# Substitutions in a minibinder designed against a bacterial DUF2202 domain-containing protein

The target was a DUF2202 domain-containing protein from bacteria.

Target sequence: MLLDEHRAEAIYARVLLDFGDVRPFANIIGAEQTHAQALEGLFARYGLDRPANPYAAATVDGYPSVGAACAAGVEAEVDNAALYDRYLGLAMPDDVRRVLTSNRDASLDNHLPAFQRCAS

Starting minibinder sequence: NKLYESEAFKIQVKLLTRAEKGDELTEEDEKMFKEREKILIEKYGFSKKEAKKDVKLLKEIYEIIMERNKKRKKKAKKR

The predicted pose of the binder on its target:
């Protein structure tokens, strides 16, 4: 999940590079950074080596329009939430479960509606 | 001891990080799946059936991530 949050951050940063400070991307990129930081906190707590982040705004693929990026954002948030749901089926410590649940809820409650409004 | 709880989680993280990098499953990964099953039975109090179900789900998640990465790679090449 951490690399997924890093990828999302890089993609949203690429949209901002290509199209300027457009919503909802300007609003949501900070939340993706917060999600990544929460996951990094778990890595630190459990003494785990964080994987290198291979994603950057300059290297990820861009979209031809803001509308196309928003439509892709809807699909990405649905896929992200579904993956969190599968993760949450695994046995895990309570603190891990709380972070995954919080990140999943933000995707479903905040990010997905914002992208849906933009894509419509 | 809470150390055992973290051992099962560390295995989960190691396996799923490999999947996110696109690494194919190896014999070393199979050892990690078996070790997680053992920890769940011995330390989490899972029945053998419950532990096998958990490990099966972890393998399914690995495969889902691998398939997603293949689709992302194909999509990137088309551009």
């Amino acid at each position: 999940m951490l690399l997924d949050e890093h990828r999302a951050e890089a993609i949203y940063a690429r949209v901002l590079l290509d199209f300027g400070d457009v919503r909802p991307f300007a609003n949501i990129i900070g939340a993706e950074q917060t999600h990544a930081q929460a996951l990094e906190g778990l890595f630190a707590r459990y003494g785990l080596d964080r994987p290198a982040n291979p994603y950057a705004a300059a290297t990820v693929d861009g979209y031809p329009s803001v509308g196309a990026a928003c439509a892709a954002g809807v699909e990405a948030e649905v896929d992200n939430a579904a993956l969190y749901d599968r993760y949450l089926g695994l046995a895990m410590p309570d603190d891990v479960r709380r972070v995954l649940t919080s990140n999943r809820d933000a995707s479903l409650d905040n990010h997905l509606p914002a992208f849906q409004r933009c894509a419509s | 001891n809470k150390l055992y709880e973290s051992e099962a989680f560390k295995i989960q993280v190691k396996l799923l990080t490999r999947a996110e990098k696109g690494d194919e499953l190896t014999e070393e990964d199979e050892k990690m799946f078996k070790e997680r099953e053992k920890i769940l039975i011995e330390k989490y109090g899972f029945s053998k059936k419950e532990a096998k179900k958990d490990v099966k789900l972890l393998k399914e998640i690995y495969e889902i991530i691998m398939e997603r990465n293949k689709k992302r790679k194909k999509k990137a090449k088309k551009r």

All structures and outcomes reported here come from computational prediction, and none was measured.

## E20F/L57D

The E20F/L57D mutant ranked lower than the starting design, which remained the baseline. In binder helix 1, Glu20 had hydrogen-bonded to the backbone of target Met1 and Leu3, whereas Phe20 only packed against Leu3 and Asp4. In helix 3, Leu57 had covered target Gly89 and Leu90, but Asp57 merely grazed Leu90. Either loss could have outweighed the new contacts elsewhere, which included a salt bridge from binder Glu60 to target Arg86.

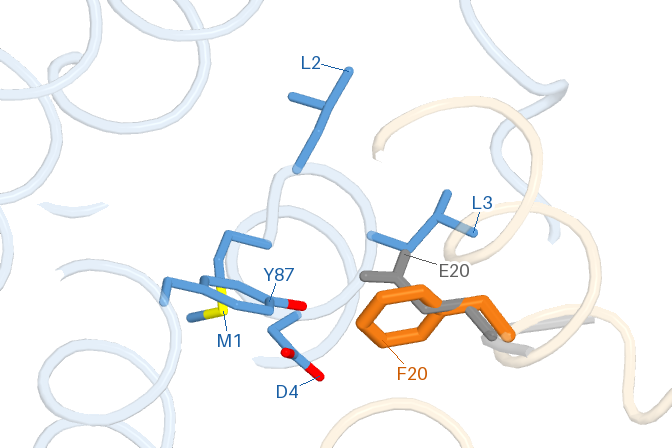
E20F near target Met1, Leu3 and Asp4, with the old side chain in gray, the new one in orange and target residues in blue. Throughout, dashed lines are the polar contacts of just the one model drawn; the description keeps to bonds found in a majority of the models.

## Q12M

Q12M was a far better predicted binder and became the baseline. Gln12, in helix 1, had packed against target Leu90 alone, while the methionine also reached target Met1 and Met92. Replacing a polar amide with a hydrophobic side chain probably suited these nonpolar neighbors. Binder Glu20 also shifted a backbone hydrogen bond from target Leu3 to Asp4.

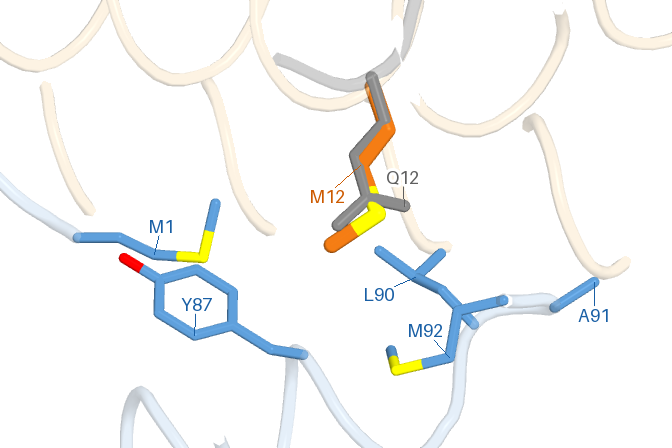
Q12M among target Met1, Leu90 and Met92.

## A76G

A76G left predicted affinity essentially unchanged and was not kept. Both alanine and glycine, near the end of helix 3, made only marginal contact with target Asp61, so the deleted methyl group had apparently contributed little.

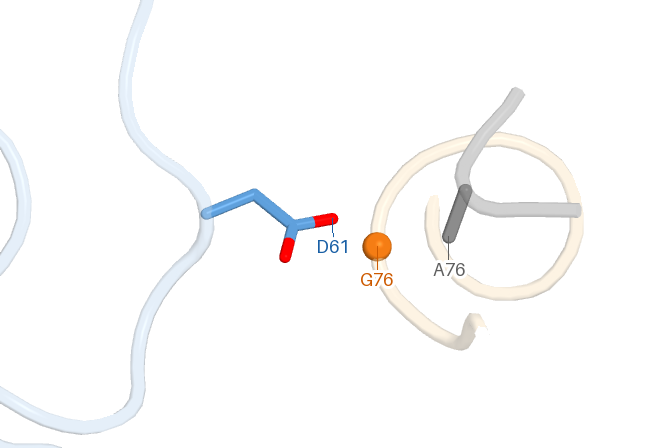
A76G beside target Asp61.

## L40M/D54F

L40M/D54F scored far below the baseline. In helix 2, Leu40 had brushed target Ala91, and Met40 made no consistent contact. In helix 3, Phe54 packed against target Leu90 and Ala91 but could not form the hydrogen bond from Asp54 to the Ala91 backbone. Binder Phe9, Met12 and Glu20 also lost contacts, although Glu5 and Met12 gained others. A bulky ring against this target loop may have disturbed the fit, but its effect was not separated from that of L40M.

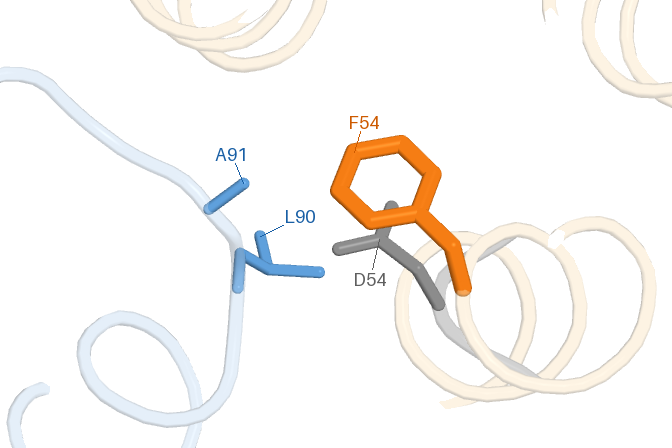
D54F beside target Leu90 and Ala91.

## V13E/D54F

Predicted affinity was far lower for V13E/D54F. The mutant could not be placed on the target with confidence, so its contacts were unknown. Val13, in helix 1, had rested on target Phe43 and Leu48, where burying a carboxylate would probably be costly. The mutant also lacked the Asp54 side chain that had bonded to target Ala91, and either change could have been responsible.

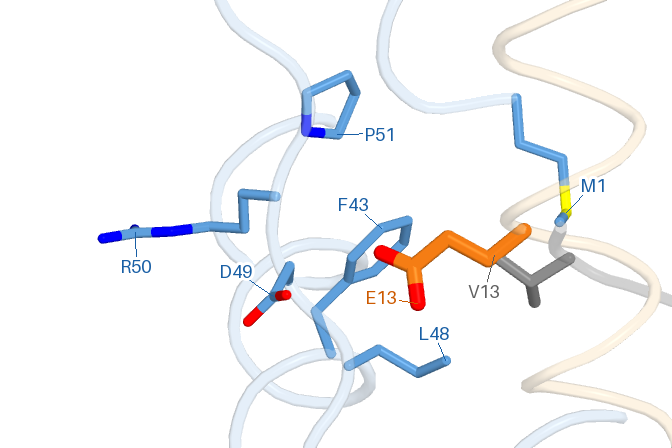
V13E laid onto the earlier design's pose, near target Phe43, Leu48 and Pro51.

## M12L

M12L ranked level with the baseline, and methionine was retained. Leu12 packed against target Leu90 without reaching Met1 or Met92, while binder Asn1 gained a hydrogen bond to target Tyr46. The tie suggested that the benefit of Q12M came more from hydrophobic character beside Leu90 than from methionine's longer reach.

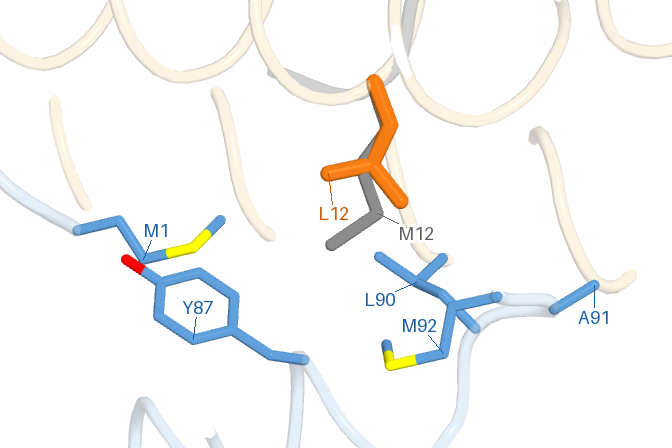
M12L among target Met1, Leu90 and Met92.

## F9V

F9V performed about as well as the baseline in silico and was not adopted. In helix 1, Phe9 had packed against target Tyr46, Leu48, Pro93 and Val96, of which valine retained Tyr46 and Pro93. Binder Lys14 picked up Leu48, and Met12 lost target Met92. An aromatic ring therefore appeared dispensable at this position.

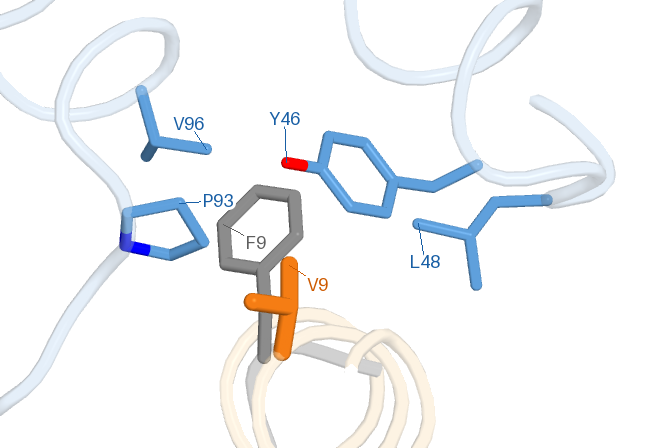
F9V facing target Tyr46, Leu48, Pro93 and Val96.

## K10N/I61H

The K10N/I61H mutant was a much poorer predicted binder. Asn10, in helix 1, packed against target Leu48 as lysine had. In helix 3, Ile61 had contacted target Arg86, Tyr87 and Leu90, and histidine exchanged Leu90 for Leu83. Binder Met12 and Glu20 lost contacts as well. A polar ring in a largely hydrophobic site was the likelier cause, though neither substitution was tested alone.

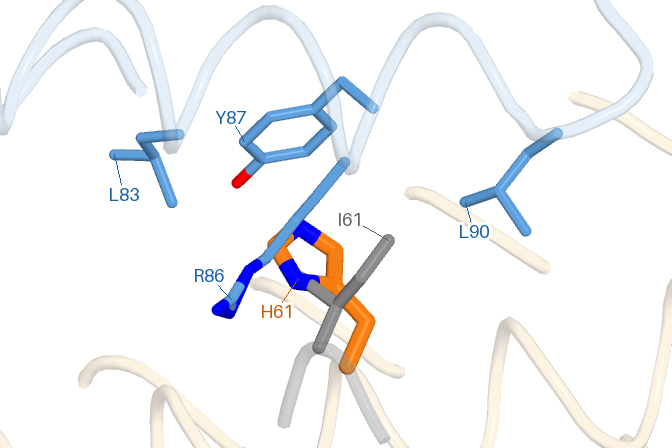
I61H among target Leu83, Arg86, Tyr87 and Leu90.

## S6F/R72W

S6F/R72W scored on a par with the baseline and was set aside. Phe6, in helix 1, packed against target Tyr46 as serine had. In helix 3, Trp72 still lay against target Arg7, but the substitution removed both a salt bridge to target Asp4 and a like-charge approach to Arg7. These electrostatic changes may have offset each other.

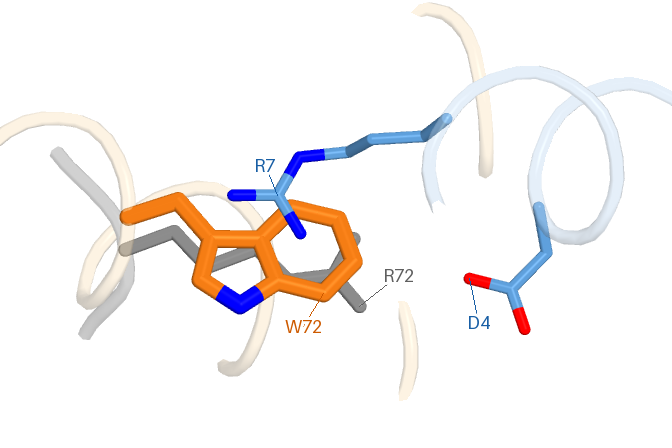
R72W near target Asp4 and Arg7.

## I65L/R72H

I65L/R72H outperformed the baseline in silico and replaced it. Both positions lay in helix 3. Leu65 kept isoleucine's contact with target Leu83, which binder Arg68 now also packed against. His72 gave up the salt bridge to target Asp4 but hydrogen-bonded to Arg7, which a neutral histidine can approach without charge repulsion. The gain could have come from this pairing, from a better fit around Leu83, or from both.

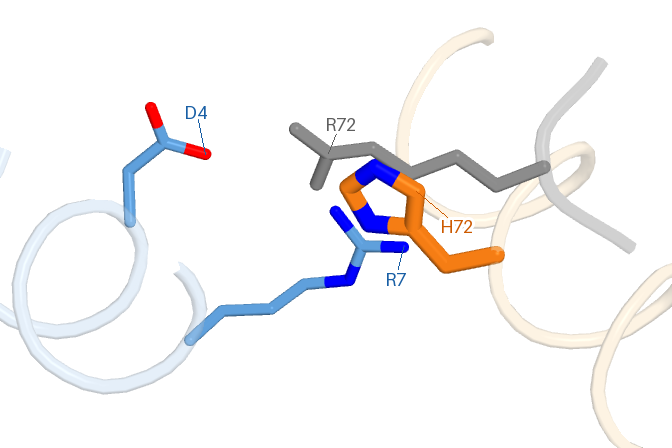
R72H near target Asp4 and Arg7.

## F9M

F9M ranked lower than the baseline. Met9 kept the contacts that Phe9 now made with target Tyr46, Pro93 and Val96 and added Leu48, while binder Leu16 gained target Met1. The contacts did not explain the decline. Since valine had been tolerated, a preference for less flexible side chains was one possibility.

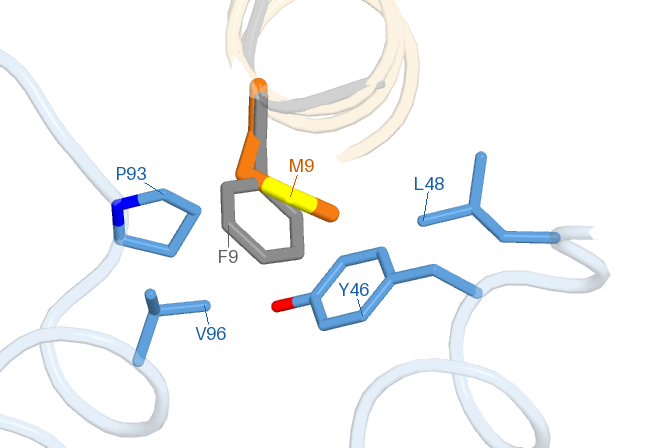
F9M facing target Tyr46, Leu48, Pro93 and Val96.

## S6A

Predicted affinity was higher with S6A, which was carried forward as the baseline. Serine and alanine both packed against target Tyr46, so the contacts offered no explanation. Alanine's stronger helix propensity may have favored helix 1, or its methyl group may have suited the tyrosine ring better than a hydroxyl.

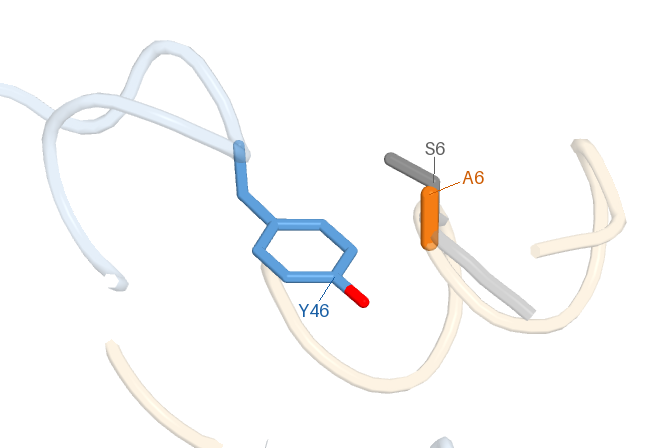
S6A beside target Tyr46.

## L16Q/Y44D

L16Q/Y44D underperformed the baseline in silico by a wide margin. In helix 1, Leu16 had packed against target Tyr87, whereas Gln16 hydrogen-bonded to the backbone of target Met1. In helix 2, Tyr44 had covered target Ala91, and Asp44 made no lasting contact. Binder Phe9 and Met12 changed their packing, Thr17 lost target Pro51, and Glu20 lost its bond to Met1. Both substitutions traded nonpolar packing surface for a polar group, so either could have contributed.

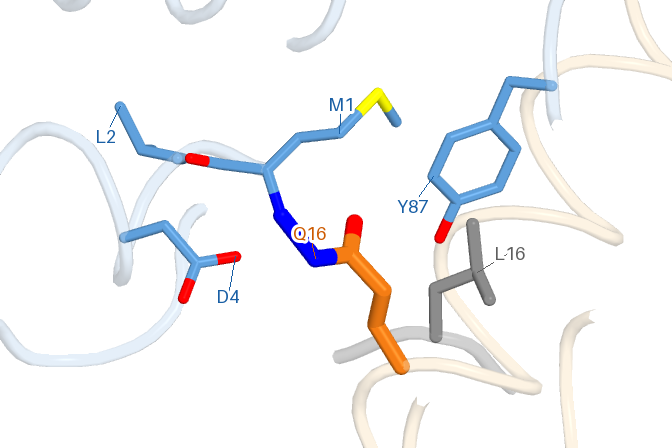
L16Q near target Met1, Asp4 and Tyr87.

## T17S

T17S scored below the baseline. Thr17, in helix 1, had packed against target Pro51, while serine had no stable contact with the target. Binder Lys21 also lost its contact with target Leu3. Threonine's methyl group probably supplied useful nonpolar packing against the proline ring.

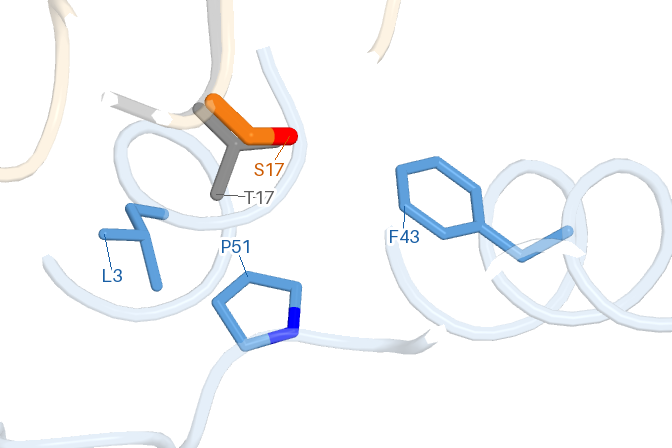
T17S near target Leu3, Phe43 and Pro51.

## A76D

A76D made no appreciable difference to the ranking and was not kept. Alanine had only skimmed target Asp61. Aspartate formed a salt bridge with target Arg7 but also placed its negative charge near Asp61. The attraction and repulsion may have cancelled, or both may have been weak at this peripheral site.

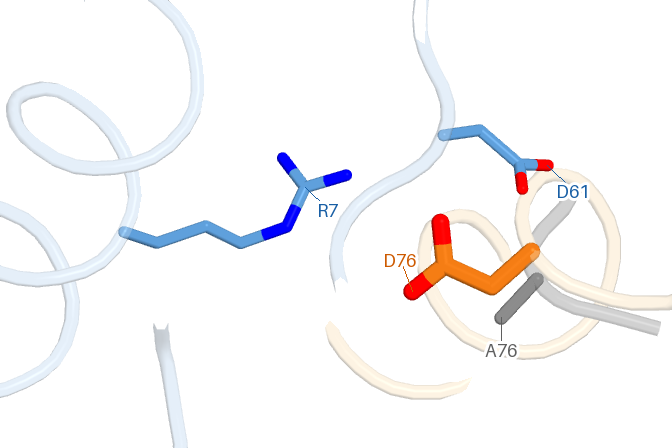
A76D near target Arg7 and Asp61.

## I61V/L65I

I61V/L65I, which restored the original residue at position 65, was a poorer predicted binder than the baseline. The shorter Val61 kept target Arg86 and Tyr87 but no longer reached Leu90. Ile65 only grazed target Leu83 and Tyr87, whereas leucine had packed against Leu83. Binder Lys21 also lost target Leu3. Looser packing along helix 3 was a plausible cause, with the share of each substitution unresolved.

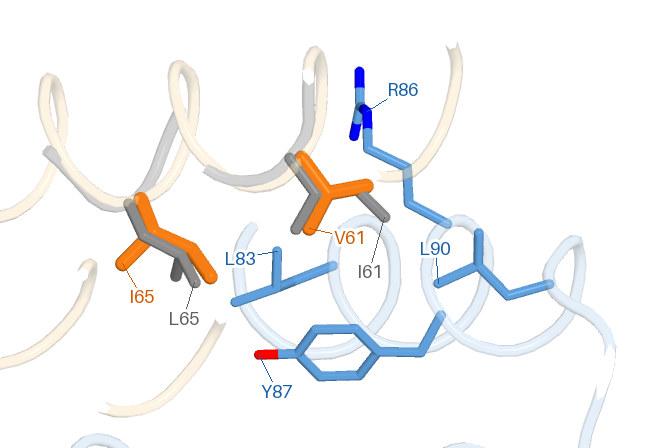
I61V/L65I beside target Leu83, Arg86, Tyr87 and Leu90.

## A76E

A76E ranked alongside the baseline, and alanine was retained. Like alanine, glutamate made only slight contact with target Asp61. Together with the glycine and aspartate mutants, this suggested that position 76 had little influence on the predicted interface.

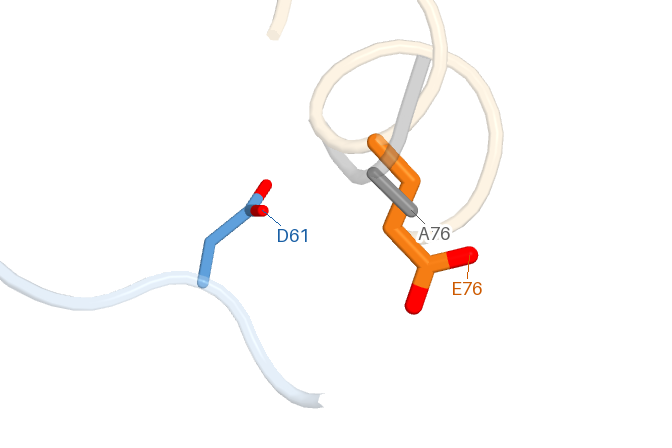
A76E beside target Asp61.

## F9H/E20T

F9H/E20T ranked far lower than the baseline. His9 kept phenylalanine's contacts with target Tyr46, Pro93 and Val96, but brought a polar ring to that hydrophobic surface. Thr20 packed against target Leu3 and lost the hydrogen bonds that Glu20 had made to the backbone of Met1, Leu3 and Asp4. Binder Lys21 lost Leu3, while Arg68 gained a hydrogen bond to target Asn80. Either substitution could have driven the decline.

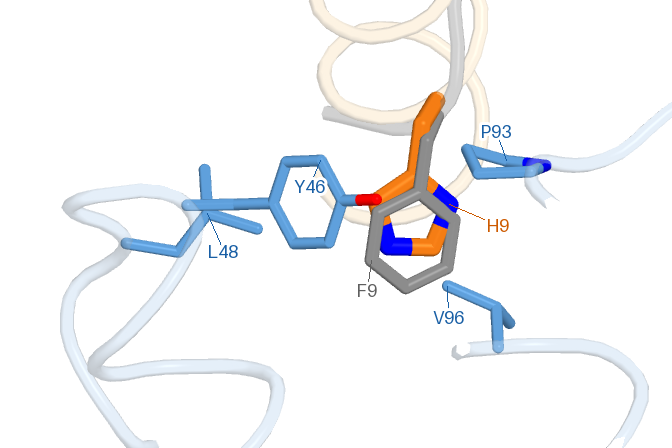
F9H facing target Tyr46, Leu48, Pro93 and Val96.

## The resulting design

The best design carried S6A/Q12M/I65L/R72H. It ranked far higher than the starting design, and its interface was predicted with confidence.

Final minibinder sequence: NKLYEAEAFKIMVKLLTRAEKGDELTEEDEKMFKEREKILIEKYGFSKKEAKKDVKLLKEIYEILMERNKKHKKKAKKR

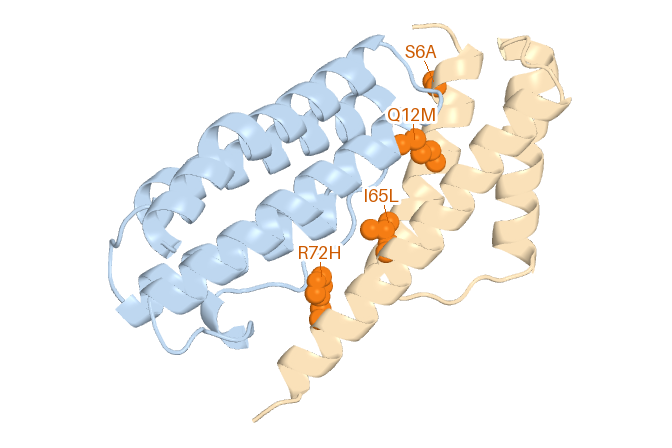
The final complex, with the target in pale blue, the binder in pale orange and the side chains that differ from the start as orange spheres.

## What the predictions favor against this target

The predictions favored hydrophobic packing from binder helices 1 and 3. The clearest preference was for methionine or leucine over glutamine at position 12, against target Leu90. Alanine was preferred to serine at position 6, beside target Tyr46, and threonine to serine at position 17, against target Pro51. At position 9, facing target Tyr46 and Pro93, phenylalanine and valine ranked similarly, while methionine ranked lower.

The remaining evidence came from paired substitutions and was less specific. It favored keeping binder Val13 against target Phe43 and Leu48, Leu16 against Tyr87, Tyr44 against Ala91, and Leu57 and Ile61 against Leu90. Leu65, on target Leu83, and His72, bonded to target Arg7, were favored together. The predictions also supported keeping two acidic binder residues that hydrogen-bonded to the target backbone: Glu20 at the N-terminus and Asp54 at Ala91.

Changes to avoid, on the same paired evidence, were polar or charged replacements at binder positions 9, 13, 16, 44, 57 and 61, shortening of Ile61, and replacement of Glu20 or Asp54. Extra contacts alone did not ensure higher predicted affinity, and even a new salt bridge from position 76 brought no gain.